Side-chain swaps in a nanobody against a DUF4097 family protein

The starting design was a 114-residue nanobody, modelled with its three CDR loops and part of its framework against loops and strands of a DUF4097 family beta strand repeat-containing protein from Actinomycetes. Nothing was measured in a lab: every structure and outcome here was computed.

Target sequence: AQGTVKLDETASAHLTLMAGDVTVGRLGGPARITTQKGDLHITEAQRGTVELTTQAGDITIGTARGVSATLDAGTAYGRVHNALTNTEGAAAGLTIRATTSYGDITARSN

Starting nanobody: DVQLQESGGGLVQAGGSLRLSCAASGSSLSFYMQGWWRQAPGKEREFVARITNSGSTSLADSVKGRFTISIDSAENTLALQMNRLKPEDTAVYYCFAFDDEPYWGQGTQVTVSS

Here is the predicted structure of the unmutated complex.
């Protein structure tokens, strides 16, 4: 289905769409969000494994204040902008995996 | 099959403007995403601007405030208005369209002289 999914706050998210944008304000735990055509945006992620996948669109994710995160990101025809500031090691409480083909990936610490 | 053809490239002095257009031909032409990428000699092809079928746009930071992407309703063509051009905007500009699979144009040269 095509459309926009907006969640202000959720403990976790598991969404699969063919088309449409997904925006999550505060994400408290793990997520797997997949679309083929659309942008994925998470304002503040807190913990767990967050997997974000699109084919045509941008992925933008911010971390909650004070959260240590790692980023595993890839795009074919875009750029990865990793602006995370608390990224040390396997002890990180948040793992971000982000994949697109025609778009950019941005991760930042809030 | 879909073919994309760019036009409007050329030589312009710094501070000047150009308008690129992209015409599509082929089967039914309904695209989820259309946009522009560019490639300067010795550099990777980089994103410039895109627009989706909902009208949502995104532009690279390097061109925000100077470039505008749109669909020309009279011509039903993709356009890129480029203002306040700088020598670093010199590149081959490629039209891009996507719906289930990607399509690329052959490119048009934009050269900005000082």
């Amino acid at each position: 289905a095509q459309g926009t999914v907006k969640l202000d706050e959720t403990a976790s998210a598991h969404l699969t769409l063919m088309a449409g944008d997904v925006t999550v304000g505060r994400l408290g735990g793990p997520a797997r969000i997949t679309t083929q055509k659309g942008d994925l945006h998470i304002t503040e992620a807190q913990r767990g494994t967050v997997e974000l996948t699109t084919q045509a669109g941008d992925i933008t994710i911010g971390t909650a204040r004070g959260v240590s995160a790692t980023l595993d990101a890839g795009t074919a025809y875009g750029r990865v902008h990793n602006a995370l500031t608390n990224t040390e090691g396997a002890a990180a409480g948040l793992t971000i995996r982000a994949t697109t083909s025609y778009g950019d990936i941005t991760a930042r610490s809030n | 099959d879909v073919q994309l053809q760019e036009s409007g490239g050329g030589l312009v002095q710094a501070g000047g403007s150009l308008r690129l257009s992209c015409a599509a031909s082929g089967s039914s032409l309904s695209f989820y995403m259309q946009g522009w990428w560019r490639q300067a000699p010795g550099k990777e092809r980089e994103f410039v601007a895109r627009i989706t079928n909902s009208g949502s746009t995104s532009l690279a930071d390097s061109v925000k405030g100077r470039f505008t992407i749109s669909i020309d309703s009279a011509e039903n063509t993709l356009a890129l208005q480029m203002n306040r051009l700088k020598p670093e905007d010199t590149a081959v500009y490629y039209c891009f369209a996507f719906d289930d699979e990607p399509y690329w144009g052959q490119g048009t040269q934009v050269t900005v002289s000082s």

Numbering is sequential along each chain and follows no antibody scheme. In CDR1, Y32 lay against target K37 and A56 and hydrogen-bonded to the backbone of G38, while M33 also met A56. In CDR2, R50 formed salt bridges with target D39 and D58. In CDR3, F98 contacted target K37, Q55, A56 and Y102, F96 and P102 leaned on that same tyrosine, and D99 and D100 paired with target K37. From the framework, W37 and W104 met target Y77, and E46 paired with target R79.

Each round altered the parent sequence, meaning the best design up to then, and was compared with it.

In round 1, with Q34L, the predicted affinity for the target fell sharply. The binder's Q34, in CDR1, had no stable contact with the target, and the leucine variant could not be placed reliably. No lost contact explained the result.

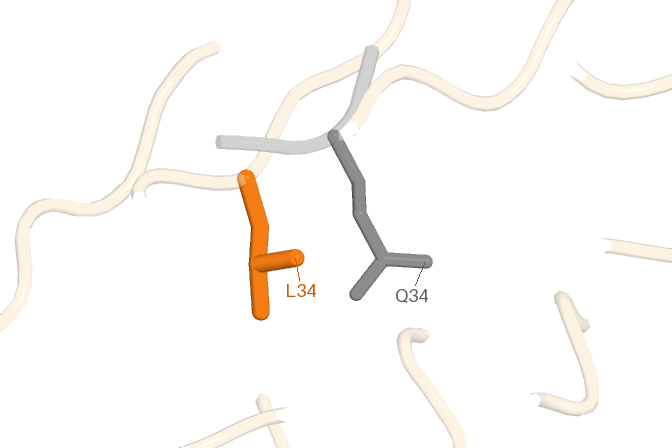
Q34L, with the old side chain in gray and the new one in orange; target residues, blue in these close-ups, are too distant to be drawn here. These views use one predicted model apiece and draw its polar contacts as dashes; the description keeps to bonds found in a majority of the models.

Predicted binding with Y32V, in round 2, worsened greatly. No dependable complex emerged. Valine is short and branched, and probably could not replace the tyrosine's broad contact with target K37 and A56 or its hydrogen bond to G38.

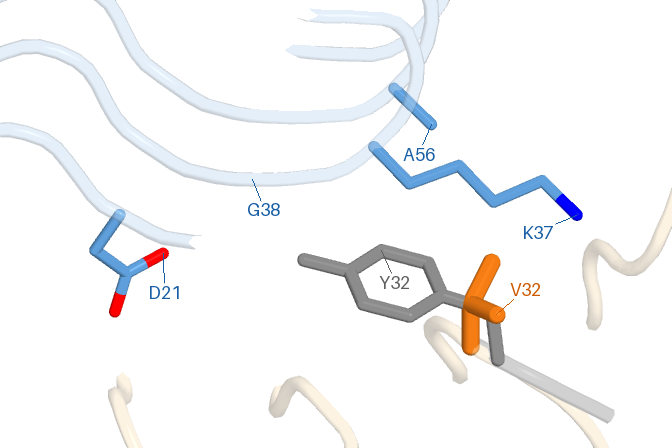
Y32V beside target D21, K37, G38 and A56.

For round 3, the model suggested that L29D enhanced recognition of the target. Neither residue at this CDR1 position made a lasting contact, so the interface did not explain the gain, though an effect on the loop's shape was possible. L29D entered the parent sequence.

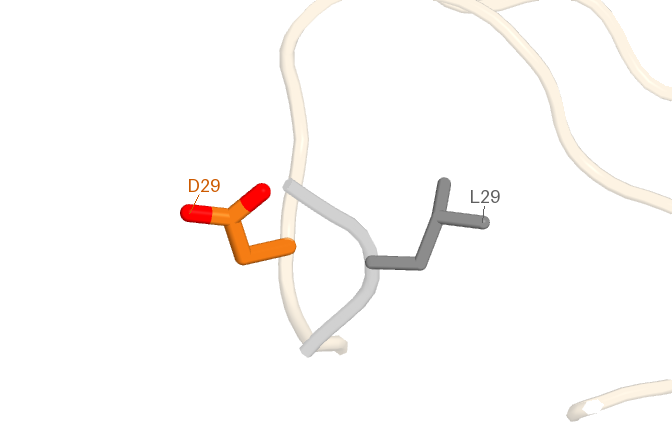
L29D, with no target residue near enough to draw.

The F98S variant of round 4 was expected to bind far less tightly than the parent sequence. The binder's phenylalanine had sat among target K37, Q55, A56 and Y102, and with serine the placement became uncertain. A small polar side chain presumably left that space unfilled.

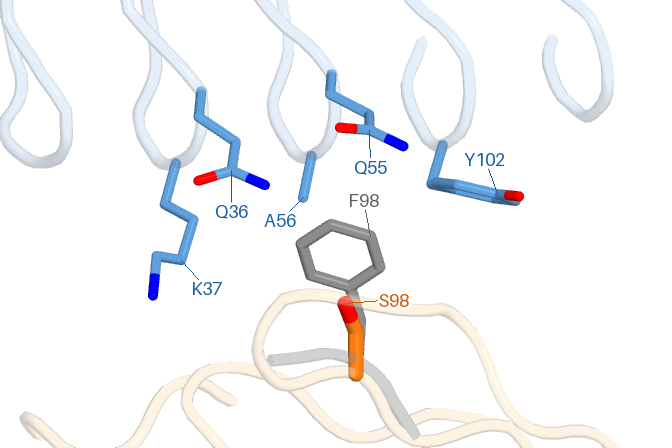
F98S laid onto the earlier design's pose, with target Q36, K37, Q55, A56 and Y102.

With D99L, in round 5, computed affinity dropped. The CDR3 aspartate had formed a salt bridge with target K37, whereas leucine offered it only a backbone hydrogen bond. Losing the negative charge opposite the lysine was the likely cost.

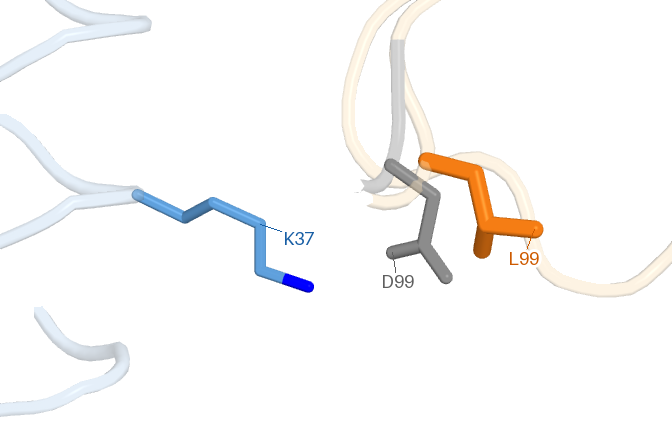
D99L beside target K37.

Round 6 combined S30D and Q34L, and predicted binding held. Neither CDR1 position engaged the target consistently, before or after. Q34L had been very damaging in round 1 but was tolerated here alongside D29 and D30, so its effect appeared to depend on the surrounding sequence. Neither swap was kept.

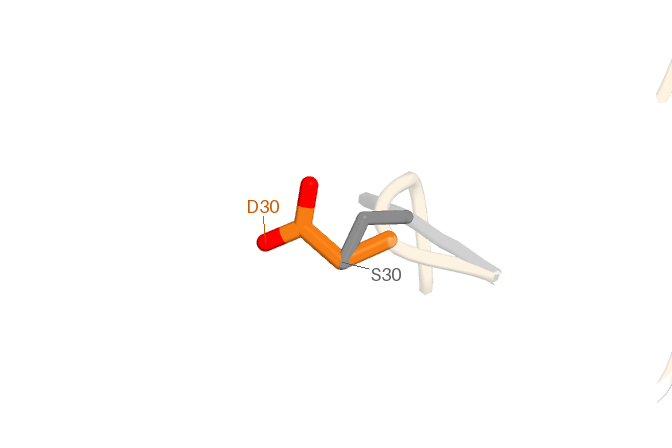
S30D, with no target residue within drawing range.

In round 7, the model suggested that F98L severely hindered recognition. The variant had no trustworthy pose. Leucine kept the hydrophobic character that serine had lacked, which implied that the site between target K37, Q55, A56 and Y102 also needed the size or flat shape of the ring.

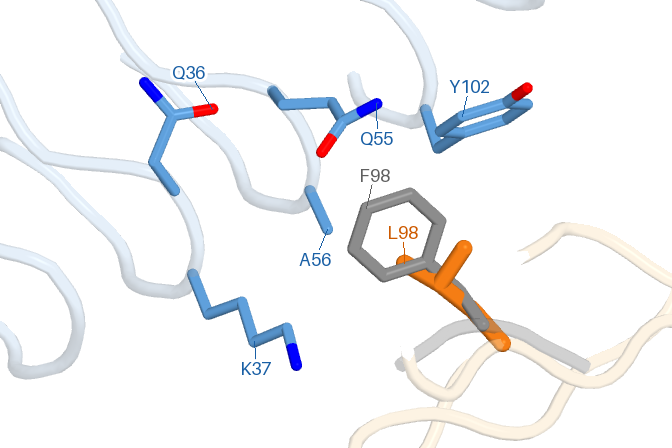
F98L among target Q36, K37, Q55, A56 and Y102.

The N53S variant, in round 8, was expected to bind about as well as the parent sequence. The CDR2 asparagine had only grazed target Q2, and serine made no regular contact. That peripheral touch seemed dispensable, and the swap was not adopted.

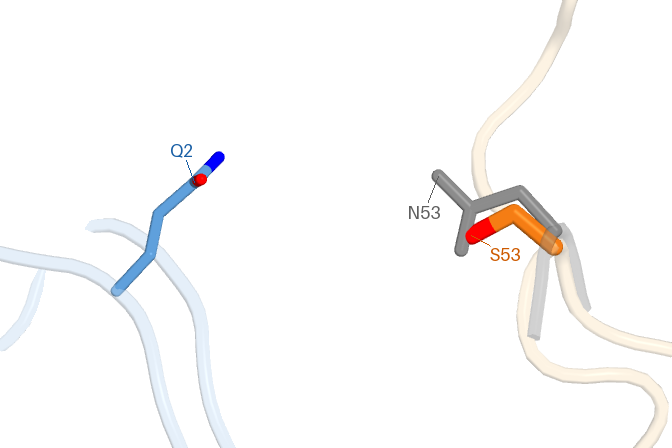
N53S near target Q2.

With S54Q, in round 9, predicted affinity stayed about where it was. The CDR2 serine had no persistent contact, while the longer glutamine just reached target Q2. The salt bridge from binder E46 to target R79, seen in the starting design, also reappeared. Neither brought a clear benefit, and the parent sequence stood.

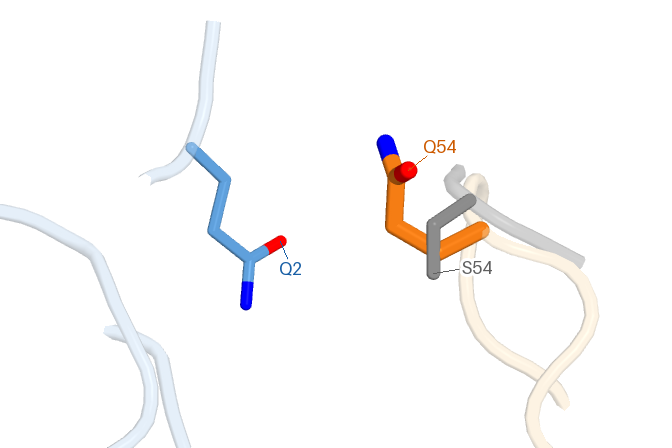
S54Q near target Q2.

Modelled binding with Y32R, in round 10, deteriorated badly. As with valine, the binder could not be positioned with confidence. Arginine has ample length but brings a positive charge near target K37, and the two results together suggested that the tyrosine's ring mattered against K37 and A56.

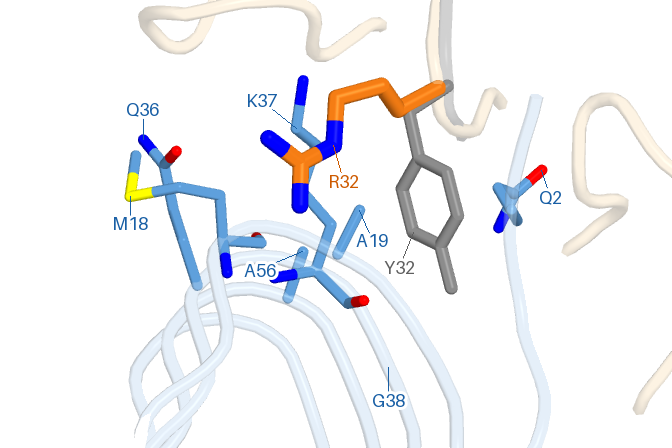
Y32R laid onto the earlier design's pose, with target residues including K37, G38 and A56.

For round 11, the model indicated that P102I greatly impaired recognition. The binder's proline had rested against target Y102, and isoleucine gave no reliable complex. Proline both stacks well on aromatic rings and restrains the backbone, so the swap may have disturbed the contact, the shape of CDR3, or both.

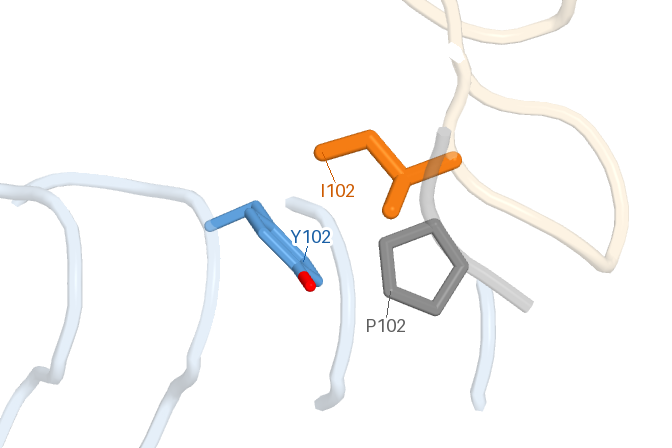
Binder swap P102I beside target Y102.

The round 12 variant, carrying N53L and D99Y, was expected to bind much more weakly than the parent sequence. It gave up a faint contact between binder N53 and target Q2 and the salt bridge from binder D99 to target K37, and its pose was unresolved. The lost charge was a plausible contributor after round 5, but the two swaps could not be separated.

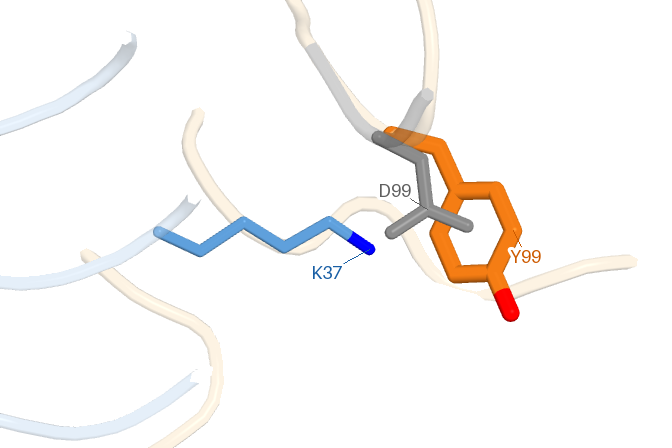
D99Y beside target K37.

With F98M and P102I together, in round 13, predicted affinity fell steeply. Both original CDR3 residues had contacted target Y102, and no convincing arrangement formed without them. P102I had already caused a large drop alone, so this round said little about methionine beyond its failure to rescue that swap.

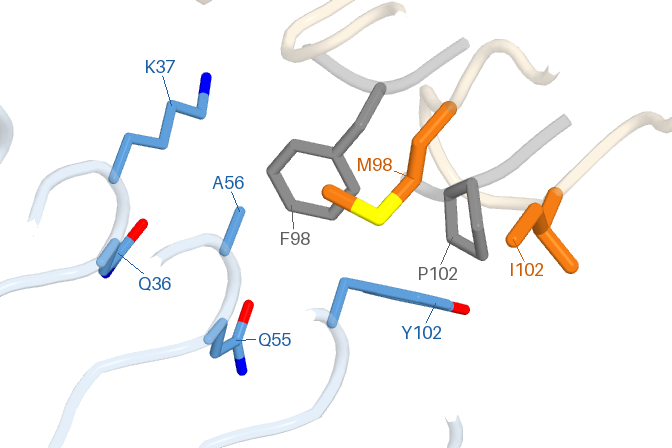
F98M and P102I with target Q36, K37, Q55, A56 and Y102.

Computed binding with M33I, in round 14, became far worse. The CDR1 methionine had lain against target A56, and the isoleucine variant found no secure placement. Both are hydrophobic, so shape was the likelier cause: methionine is slender and flexible, whereas isoleucine branches next to the backbone.

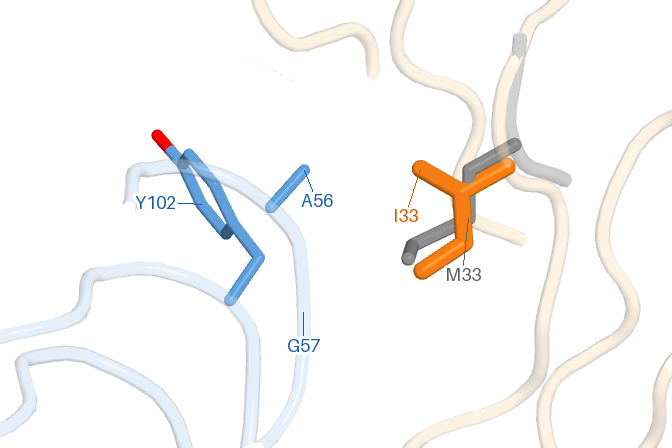
M33I near target A56, G57 and Y102.

In round 15, the model suggested that S56T and S58K together greatly enhanced recognition. In CDR2, binder position 56 had no sustained contact as either serine or threonine. Binder S58 had only brushed target D58, but the lysine lay along that residue and formed salt bridges with both it and target D104. A long, positive side chain suited this acidic pair and probably drove the gain, though it was never tested alone. Both swaps joined the parent sequence.

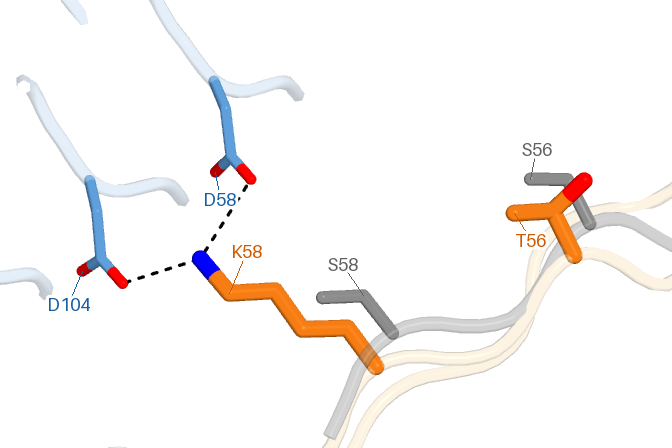
Binder swaps S58K and S56T, with target D58 and D104.

The R50Y variant of round 16 was expected to bind less tightly than the parent sequence. The CDR2 arginine had formed salt bridges with target D39 and D58, while tyrosine made only a hydrogen bond to D58. A neutral ring appeared to suit this acidic patch less well than a positive charge.

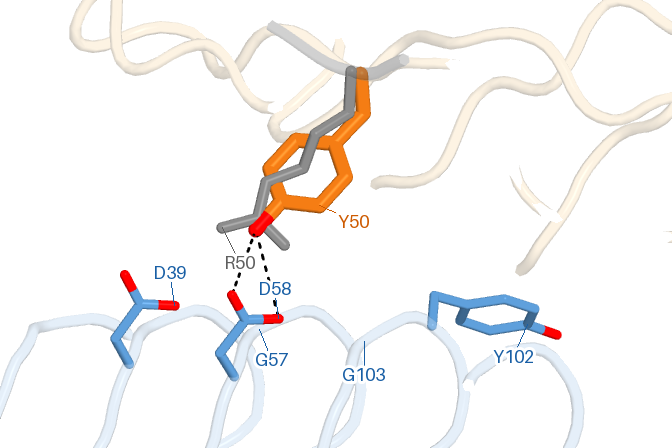
R50Y near target residues including D39, D58 and Y102.

With D100E, in round 17, predicted affinity was essentially unchanged. The CDR3 aspartate had made a backbone hydrogen bond to target Q36 and a salt bridge with target K37, and glutamate kept only the former. That bridge seemed expendable, perhaps because the charge remained and binder D99 was still present. The swap was not carried forward.

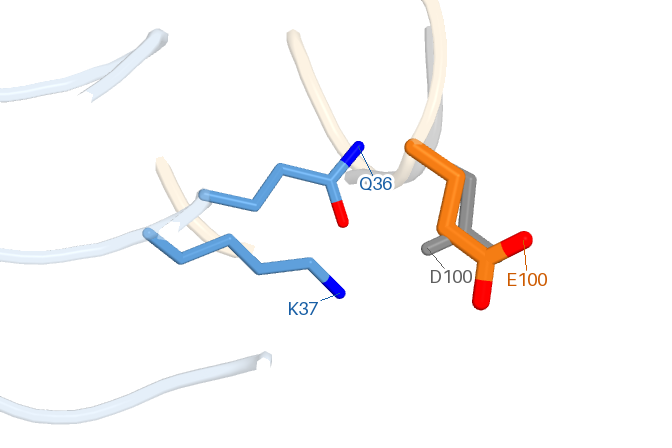
D100E beside target Q36 and K37.

Predicted binding with T52I, in round 18, improved. The CDR2 threonine had no steady partner, and isoleucine touched target Q2 only lightly, while binder R50 lost its salt bridges to target D39 and D58. These contacts did not account for the gain, and they cautioned against treating the R50 bridges as essential. T52I was kept.

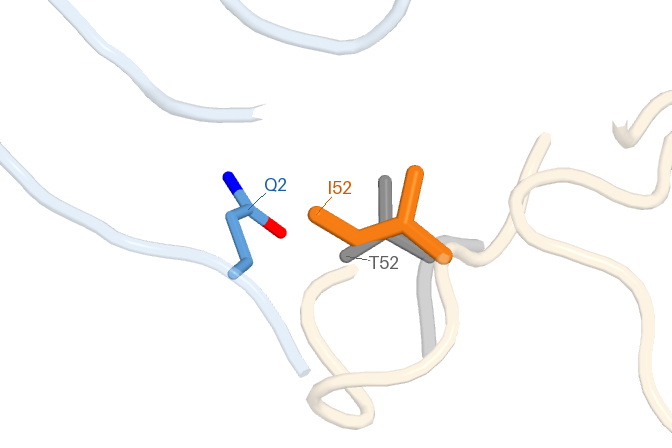
T52I near target Q2.

The best design overall carried L29D, T52I, S56T and S58K. Its interface was modelled with confidence, and it was predicted to bind far better than the starting design.

Final nanobody: DVQLQESGGGLVQAGGSLRLSCAASGSSDSFYMQGWWRQAPGKEREFVARIINSGTTKLADSVKGRFTISIDSAENTLALQMNRLKPEDTAVYYCFAFDDEPYWGQGTQVTVSS

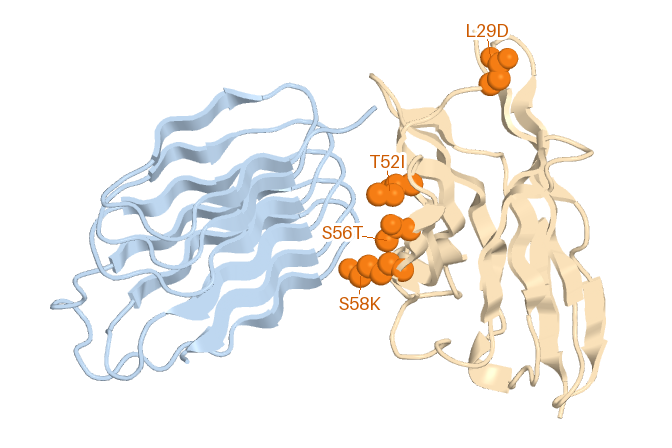
The whole final complex, with the target in pale blue, the binder in pale orange and the side chains that differ from the start as orange spheres.

The predictions favored a binder that covered the target surface around K37, Q55, A56 and Y102 with closely fitting side chains: aromatic rings at binder positions 32 and 98, a flexible methionine at 33 and proline at 102. Every variant altering one of these fared far worse, even with another hydrophobic residue, so they were the swaps to avoid. Binder F96 on target Y102, binder W37, R45 and W104 on target Y77, and binder E46 opposite target R79 completed the final interface but were never varied.

Around that core, the predictions favored complementary charge. Target K37 was best met by an aspartate at binder position 99, while position 100 accepted either acid. The acidic patch of target D39, D58 and D104 suited a lysine at binder position 58, introduced together with T56, and arginine over tyrosine at position 50. Binder D29 and I52 were also favored, for reasons the contacts left open, whereas small polar swaps at 53 and 54 made little difference and leucine at 34 was a risk that depended on context.